Side-chain requirements of a minibinder against ribonuclease VapC

The surface that the binder covers on the bacterial ribonuclease VapC is built mostly from helices, with contributions from a strand and neighbouring loops. It mixes nonpolar side chains with charged groups and accessible backbone. The binder is a 67-residue minibinder that lays three helices and a connecting loop against this surface.

Target sequence: MTLFLDTTALLARYLEGPAQETALVAMSADHDWCASSLALSEALMLVDRLGDDPQRTDELRRALRDDWERIHTIPVDQRCLDRAAELGRTQPVRTVDAIHLAAADRLPKPLTYLTFDPGQIPVALALGFDVHSTNSGSDTA

Starting binder sequence: MTRLERFQIKYQILLDVKDGFAESLYKLIRKLFPELSKEQSRAIADKFQEQNEKEMVYLQEKIKELQ

Co-folded model of the target and the binder:
């Protein structure tokens, strides 16, 4: 089964909170991990922006890069960007979120979309994905 | 697939989209977030391009270490 990870999912195992346990459970299952090729760049920029301890920031970067080795990446090519534009035109999603959803849409179903951004959930469901998120996202997977 | 092959594939994915990525992302931001200034939209697109280029350098070093 394909587990597609947006940027929030990539970070969730490393941040205390309700998303952490959901991500640990979802990512421990026997899945093929997939993400857009932009997801690591976004995650690393967020880590740099939010970091207040250089040693913890370096540890998190190393952890993300170790996870990334296991992740099948979907190119963010012009076809992906064109699809993201279509999704964003008809659905209320941010630009990078539309890119993640467009990348996932290229993959065969069934597909589990792991996200902790509630704004993405209605769009992911409309695309026919099985969505996993926290209880605050109203996901009952 | 070997570790080397995984790094080579990830490098090739970024290389294949490198030309024109910042301009294409800029245009997408303009379409979806027209309330941002052109300067803000350009800065975002350029930052992602810069980060992609840093990742390509990282992958080249890992490939070199494994050869």
């Amino acid at each position: 089964m394909t587990l597609f990870l947006d940027t929030t999912a990539l970070l969730a195992r490393y941040l205390e909170g309700p998303a952490q346990e959901t991500a640990l459970v979802a990512m421990s299952a026997d899945h093929d991990w997939c993400a857009s090729s932009l997801a690591l760049s976004e995650a690393l920029m967020l880590v740099d922006r939010l970091g207040d301890d250089p040693q913890r920031t370096d540890e998190l970067r190393r952890a993300l890069r170790d996870d990334w080795e296991r992740i099948h990446t979907i190119p963010v090519d012009q076809r992906c960007l064109d699809r993201a534009a279509e999704l964003g035109r008809t659905q209320p999603v941010r630009t990078v979120d539309a890119i993640h959803l467009a990348a996932a849409d290229r993959l065969p179903k069934p597909l589990t979309y792991l996200t902790f951004d509630p704004g993405q959930i209605p769009v992911a469901l409309a695309l026919g994905f099985d969505v996993h998120s926290t209880n605050s996202g109203s996901d009952t997977a | 697939m070997t570790r080397l092959e995984r790094f080579q594939i990830k490098y090739q994915i970024l290389l294949d989209v490198k030309d024109g990525f910042a301009e294409s992302l800029y245009k997408l931001i303009r379409k979806l977030f027209p309330e941002l200034s052109k300067e803000q939209s350009r800065a975002i697109a350029d930052k992602f391009q810069e980060q992609n280029e840093k990742e390509m350098v990282y992958l080249q070093e890992k490939i070199k270490e494994l050869q």

In the starting design, helix 1 runs along the target from Trp68 to Asp77. Helix 2 meets the target's Leu38, Val76 and Gln78 and a patch around Ala84 and Thr95, and the following loop reaches the target's Arg94. Helix 3 covers the target's Ser41, Met45 and Arg65. All structures and binding effects described here are computational predictions, with no experimental measurement behind them. Each variant carries one mutation in the binder and is compared with the parent, meaning the best design up to that point.

(1) Arginine in place of Lys10, in helix 1, is predicted to weaken binding greatly. The lysine hydrogen-bonds to the backbone of the target's Trp68 and Ile71 while lying against Trp68 and Glu69. Arginine keeps the positive charge, yet the variant cannot be placed reliably on the target. The backbone site may suit a compact ammonium group better than a broad, flat guanidinium.

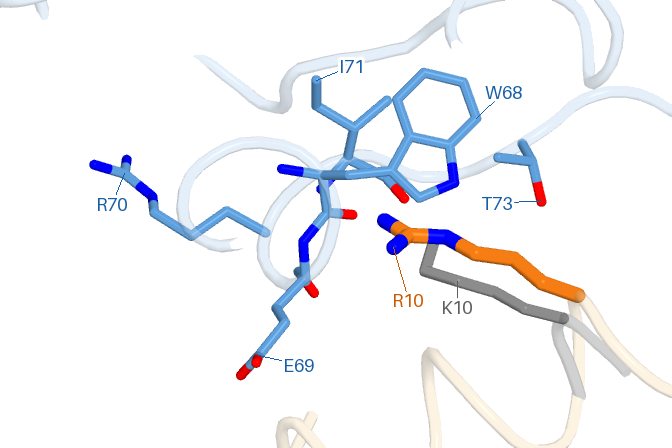
Arginine (orange) in place of Lys10 (gray), laid onto the parent's pose, with target residues including Trp68, Glu69 and Ile71 in blue. Only one of the repeated predictions is pictured each time, with dashes for its possible hydrogen bonds; the text counts only contacts that most of the models share.

(2) With valine in place of Phe48, in helix 3, predicted affinity falls sharply. The phenyl ring spans the target's Leu38, Glu42, Met45 and Val96, and no dependable binding arrangement emerges without it. Valine is probably too short to bridge these residues, and its branched side chain is also less favourable in a helix.

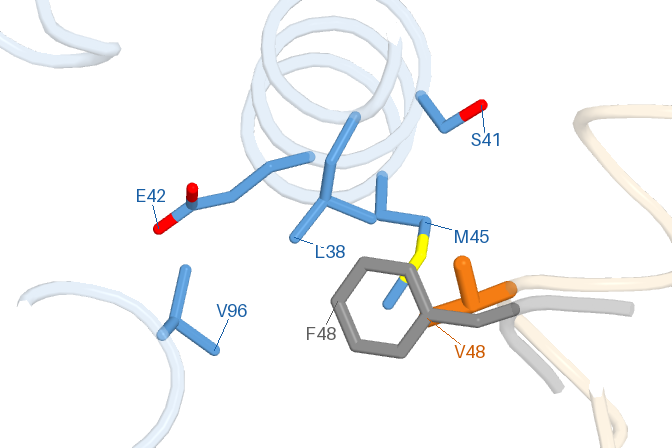
Valine in place of Phe48, with the target's Leu38, Glu42, Met45 and Val96.

(3) Leucine in place of Phe7, in helix 1, leaves predicted binding about the same. Both side chains rest against the target's Glu69, so an aliphatic group appears able to stand in for the ring in this setting. The starting design remains the parent.

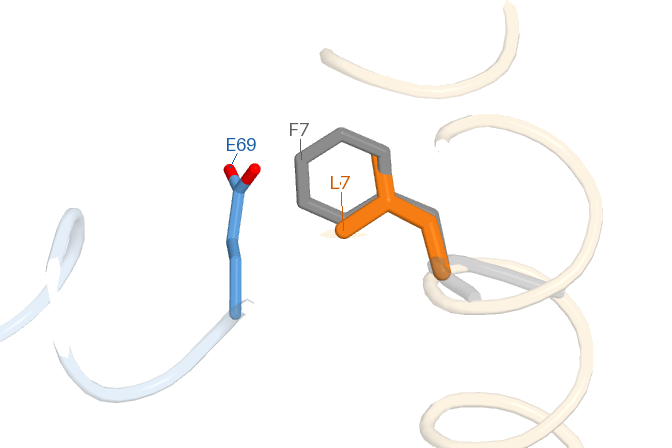
Leucine in place of Phe7, beside the target's Glu69.

(4) Aspartate in place of Ser24, in helix 2, is expected to hurt binding. The serine forms a hydrogen bond with the target's Gln78, whereas aspartate only grazes Gln78 and Leu81. The likely cost is the loss of that bond, together with the arrival of a charged group that finds no partner.

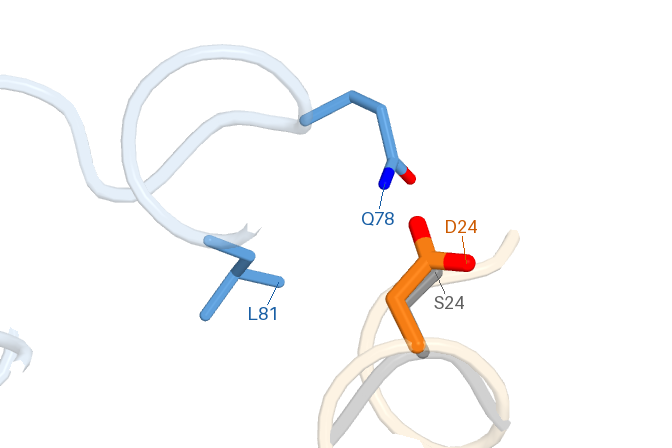
Aspartate in place of Ser24, with the target's Gln78 and Leu81.

(5) Methionine in place of Gln51, in helix 3, is predicted to strengthen binding. Both residues lie against the target's Ser41 and Met45, but a flexible, nonpolar thioether plausibly suits Met45 better than an amide that must shed water to sit there. The gain comes even though the binder's Asn52 loses its hydrogen bond to the target's Ser41. This variant becomes the parent.

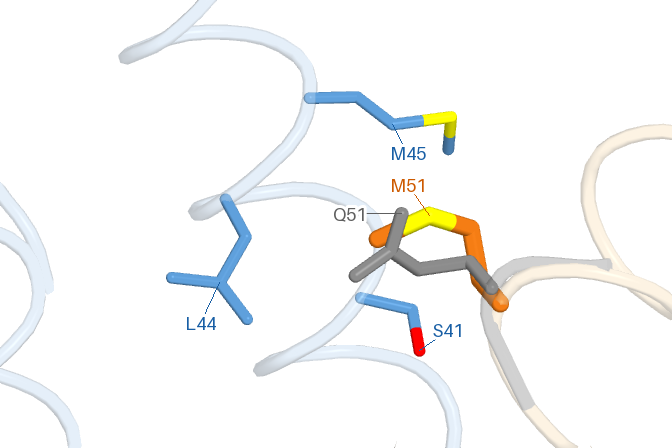
Methionine in place of Gln51, with the target's Ser41, Leu44 and Met45.

(6) The variant with proline in place of Leu28, in helix 2, is expected to be a much weaker binder. Leucine nestles among the target's Ala84, Ala85, Thr95 and Ile99, a largely nonpolar patch, and the proline variant yields no trustworthy model of the complex. Proline has less reach and lacks the backbone amide hydrogen that a helix uses, so it may disturb both the contact and the helix itself.

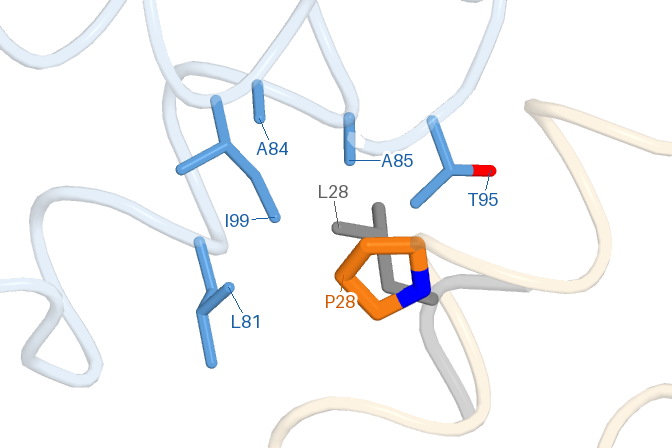
Proline in place of Leu28, laid onto the parent's pose, with the target's Ala84, Ala85, Thr95 and Ile99.

(7) With asparagine in place of Arg6, in helix 1, predicted affinity is essentially unchanged. Arginine only brushes the target's Glu69, while asparagine hydrogen-bonds to that residue's backbone. The binder's Lys10 also trades its packing against the target's Glu69 for packing against Thr73. The new hydrogen bond brings no evident net benefit, and the mutation is not carried forward.

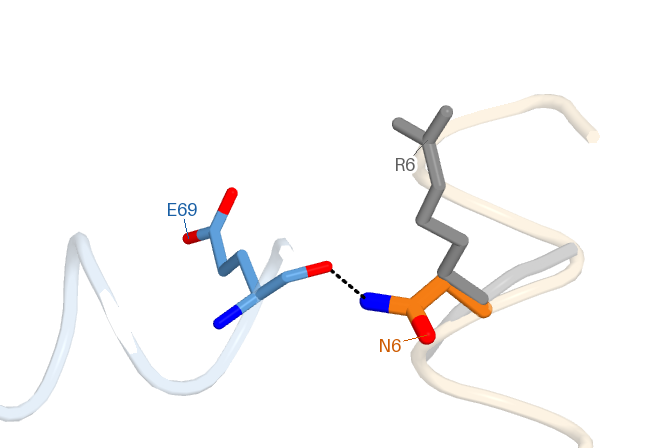
Asparagine in place of Arg6, beside the target's Glu69.

(8) Lysine in place of Arg6 is predicted to weaken binding. Like arginine, it is positively charged and makes only marginal contact with the target's Glu69. The binder's Lys10 loses its packing against that glutamate, but the same loss accompanies asparagine without a penalty, so the contacts do not clearly explain this result.

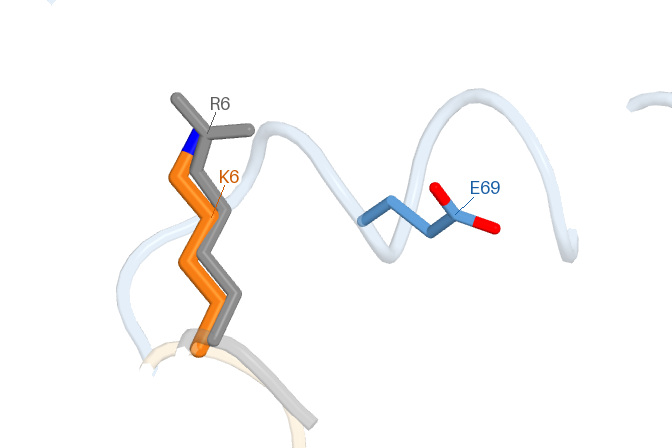
Lysine in place of Arg6, beside the target's Glu69.

(9) When leucine is put in place of Phe7 again, now in the parent carrying Met51, predicted binding is weaker. Leucine still rests on the target's Glu69, and the binder's Lys10 even gains a hydrogen bond to the target's Thr73. Neither observation accounts for the decline. A mutation that appears neutral in one parent need not remain so in another.

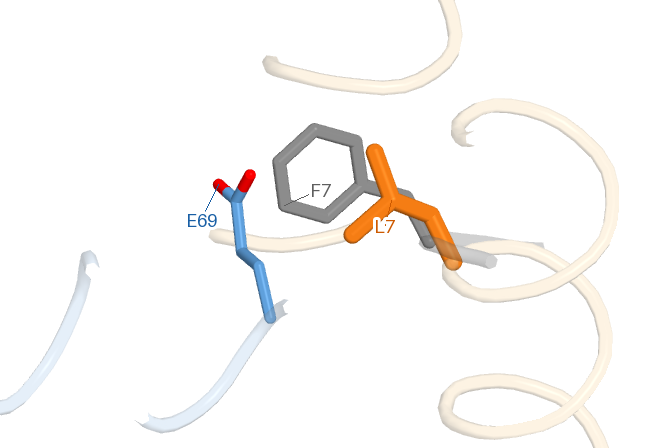
Leucine in place of Phe7, with the target's Glu69.

(10) Asparagine in place of Val17, in helix 1, is expected to hurt binding severely. Either residue contacts the target's Asp77, and the variant adds a hydrogen bond from the binder's Lys10 to the target's Thr73 and packing of the binder's Leu32 against the target's Thr95. The contacts thus offer no explanation. One possibility is that a polar amide is costly to bury in the space that valine fills.

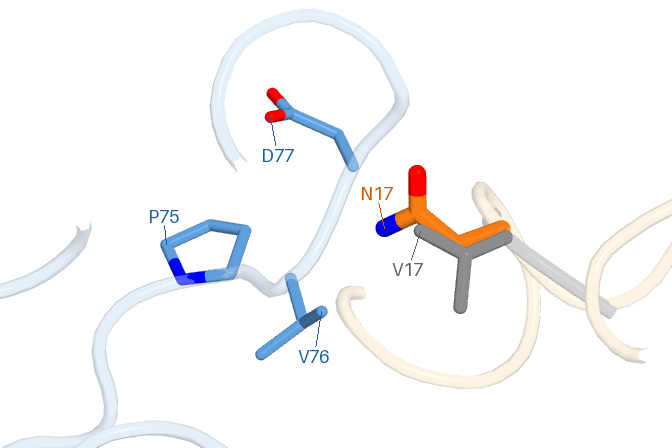
Asparagine in place of Val17, with the target's Pro75, Val76 and Asp77.

(11) With arginine in place of Leu28, predicted affinity falls steeply. The leucine's fit against the target's Ala84, Ala85, Thr95 and Ile99 gives way to a complex too uncertain to interpret. Arginine is comfortable in a helix but brings a long, charged side chain to a nonpolar patch. Taken with the proline result, this suggests that the hydrophobic fit matters in its own right.

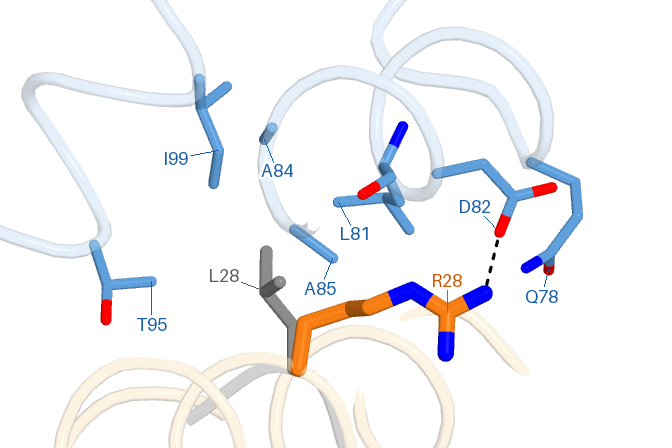
Arginine in place of Leu28, with target residues including Ala84, Ala85, Thr95 and Ile99.

(12) Valine in place of Phe21, in helix 2, is predicted to weaken binding greatly. The ring covers the target's Leu38 and Val76, and with valine the binder's position on the target becomes uncertain. As at the binder's Phe48, which also touches the target's Leu38, nonpolar character seems insufficient without the size to reach the surface.

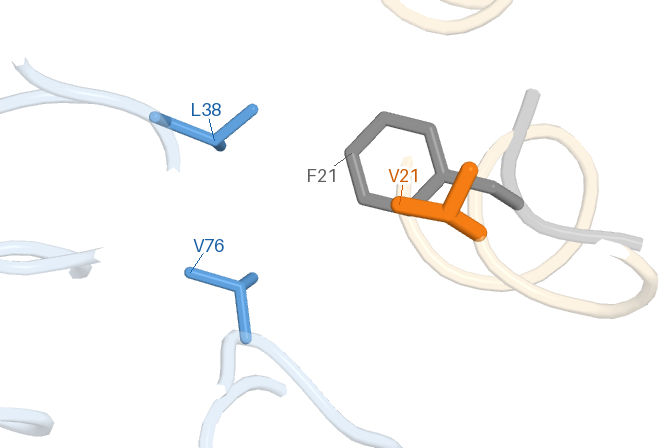
Valine in place of Phe21, with the target's Leu38 and Val76.

(13) The variant with tryptophan in place of Lys10 is expected to be a far weaker binder. It has no reliably modelled binding mode, and a rigid, bulky indole is unlikely to reproduce the lysine's hydrogen bonds to the backbone of the target's Trp68 and Ile71. Since arginine also fares badly, the site appears to depend on the slender shape of lysine and its small donor tip.

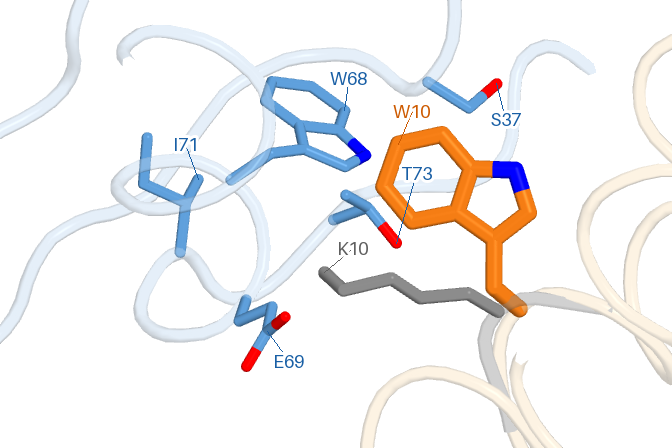
Tryptophan in place of Lys10, laid onto the parent's pose, with the target's Trp68, Glu69, Ile71 and Thr73.

(14) With lysine in place of Leu32, in helix 2, predicted binding is much weaker. In the parent, leucine lies over the target's Gly88. Lysine keeps that contact, touches the target's Thr95 and hydrogen-bonds to the backbone of Gly88 and Val93, so the contacts alone would suggest the opposite outcome. The new bonds may fail to repay the cost of drawing a charged group out of water.

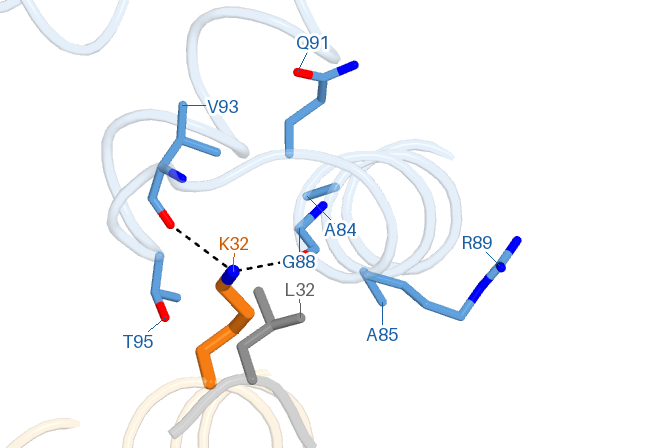
Lysine in place of Leu32, with target residues including Gly88, Val93 and Thr95.

(15) Glutamate in place of Met51 is expected to hurt binding. Methionine touches the target's Ser41 and Met45, whereas glutamate retains only Met45. An added contact between the binder's Leu32 and the target's Thr95 does not compensate. Glutamate and glutamine both fare worse than methionine, which points to a preference for a nonpolar side chain here.

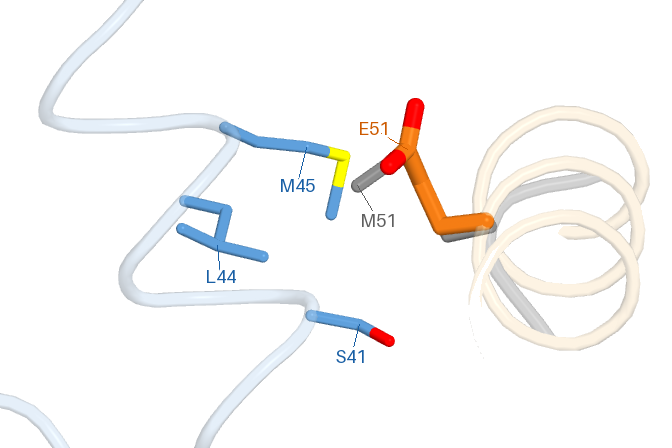
Glutamate in place of Met51, with the target's Ser41, Leu44 and Met45.

(16) With aspartate in place of Phe33, in the loop after helix 2, predicted affinity rises. Phenylalanine leans on the target's Arg94 and Thr95, while aspartate hydrogen-bonds to both the backbone and the side chain of Thr95. A short carboxylate seems well matched to the backbone amide and hydroxyl of a threonine. Other gains may contribute: the binder's Lys10 hydrogen-bonds to the target's Thr73, and the binder's Leu32 and Phe48 pick up contacts with the target's Thr95 and Ser41, respectively. This variant becomes the parent.

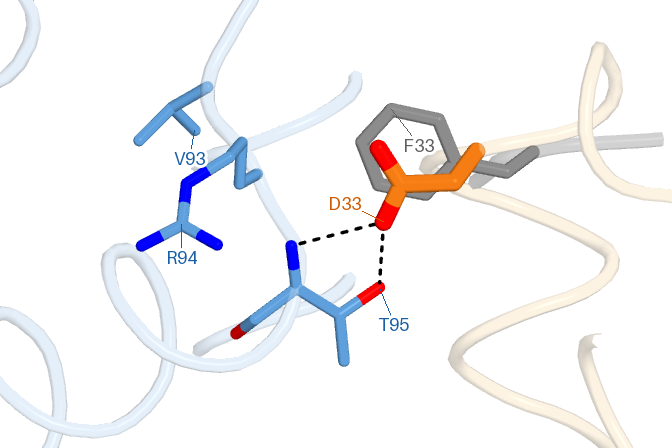
Aspartate in place of Phe33, with the target's Val93, Arg94 and Thr95.

(17) Isoleucine in place of Met51 makes no appreciable difference to predicted binding. In this parent, methionine reaches the target's Leu44 as well as Ser41 and Met45, and isoleucine keeps only the latter two. Elsewhere, the binder's Asn52 regains its hydrogen bond to the target's Ser41, and the binder's Asp33 and Glu55 meet the target's Arg94 and Leu40, respectively. The position seems to accept either nonpolar shape, and Met51 is retained.

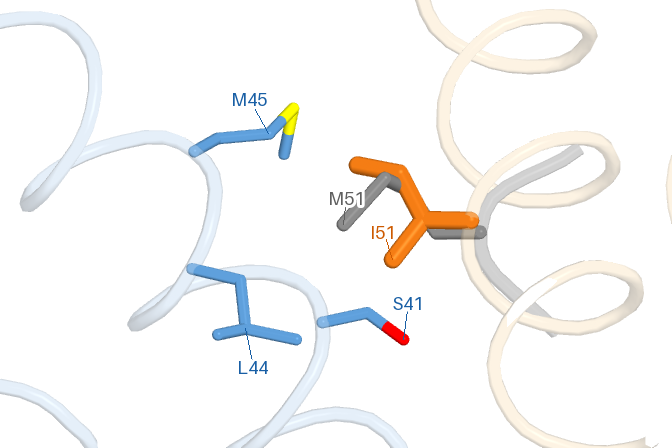
Isoleucine in place of Met51, with the target's Ser41, Leu44 and Met45.

The best design overall is variant 16, which carries methionine in place of Gln51 and aspartate in place of Phe33. It is expected to be a much stronger binder than the starting design, and its interface is modelled with confidence.

Final binder sequence: MTRLERFQIKYQILLDVKDGFAESLYKLIRKLDPELSKEQSRAIADKFQEMNEKEMVYLQEKIKELQ

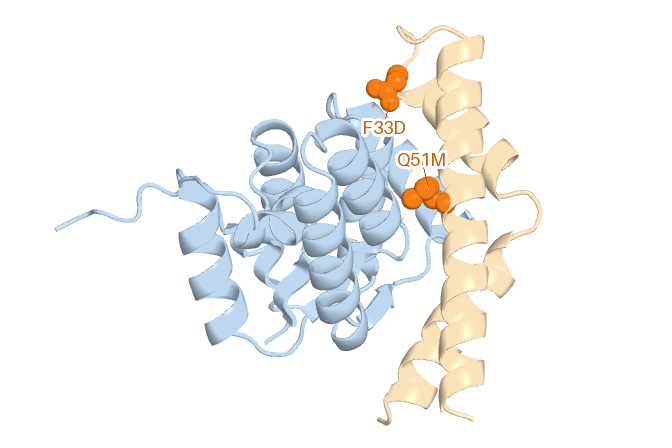
The whole final complex, with the target in pale blue, the binder in pale orange and the side chains that differ from the start, Asp33 and Met51, as orange spheres.

The predictions favor a binder that covers the nonpolar patches of VapC with hydrophobic side chains of sufficient size. The binder's Phe21 and Phe48 do this around the target's Leu38, its Leu28 fills the patch at the target's Ala84, Ala85 and Ile99, and its Leu32 covers the target's Gly88. Valine is preferred to asparagine at binder position 17, and methionine or isoleucine suits position 51, against the target's Met45. The favored polar groups are those that fit a particular partner: Lys10 for the backbone of the target's Trp68 and Ile71, Ser24 for the target's Gln78, and Asp33 for the target's Thr95.

The same predictions argue against shrinking the binder's Phe21 or Phe48, enlarging Lys10, placing proline or arginine at position 28 or lysine at 32, and introducing a carboxylate at 24 or 51. Binder positions 6 and 7, beside the target's Glu69, are less sensitive, although no mutation tried there improves predicted binding. An added hydrogen bond is not enough in itself: it accompanies a predicted gain at position 33, no change at position 6, and a large loss at position 32, where leucine remains the favored side chain.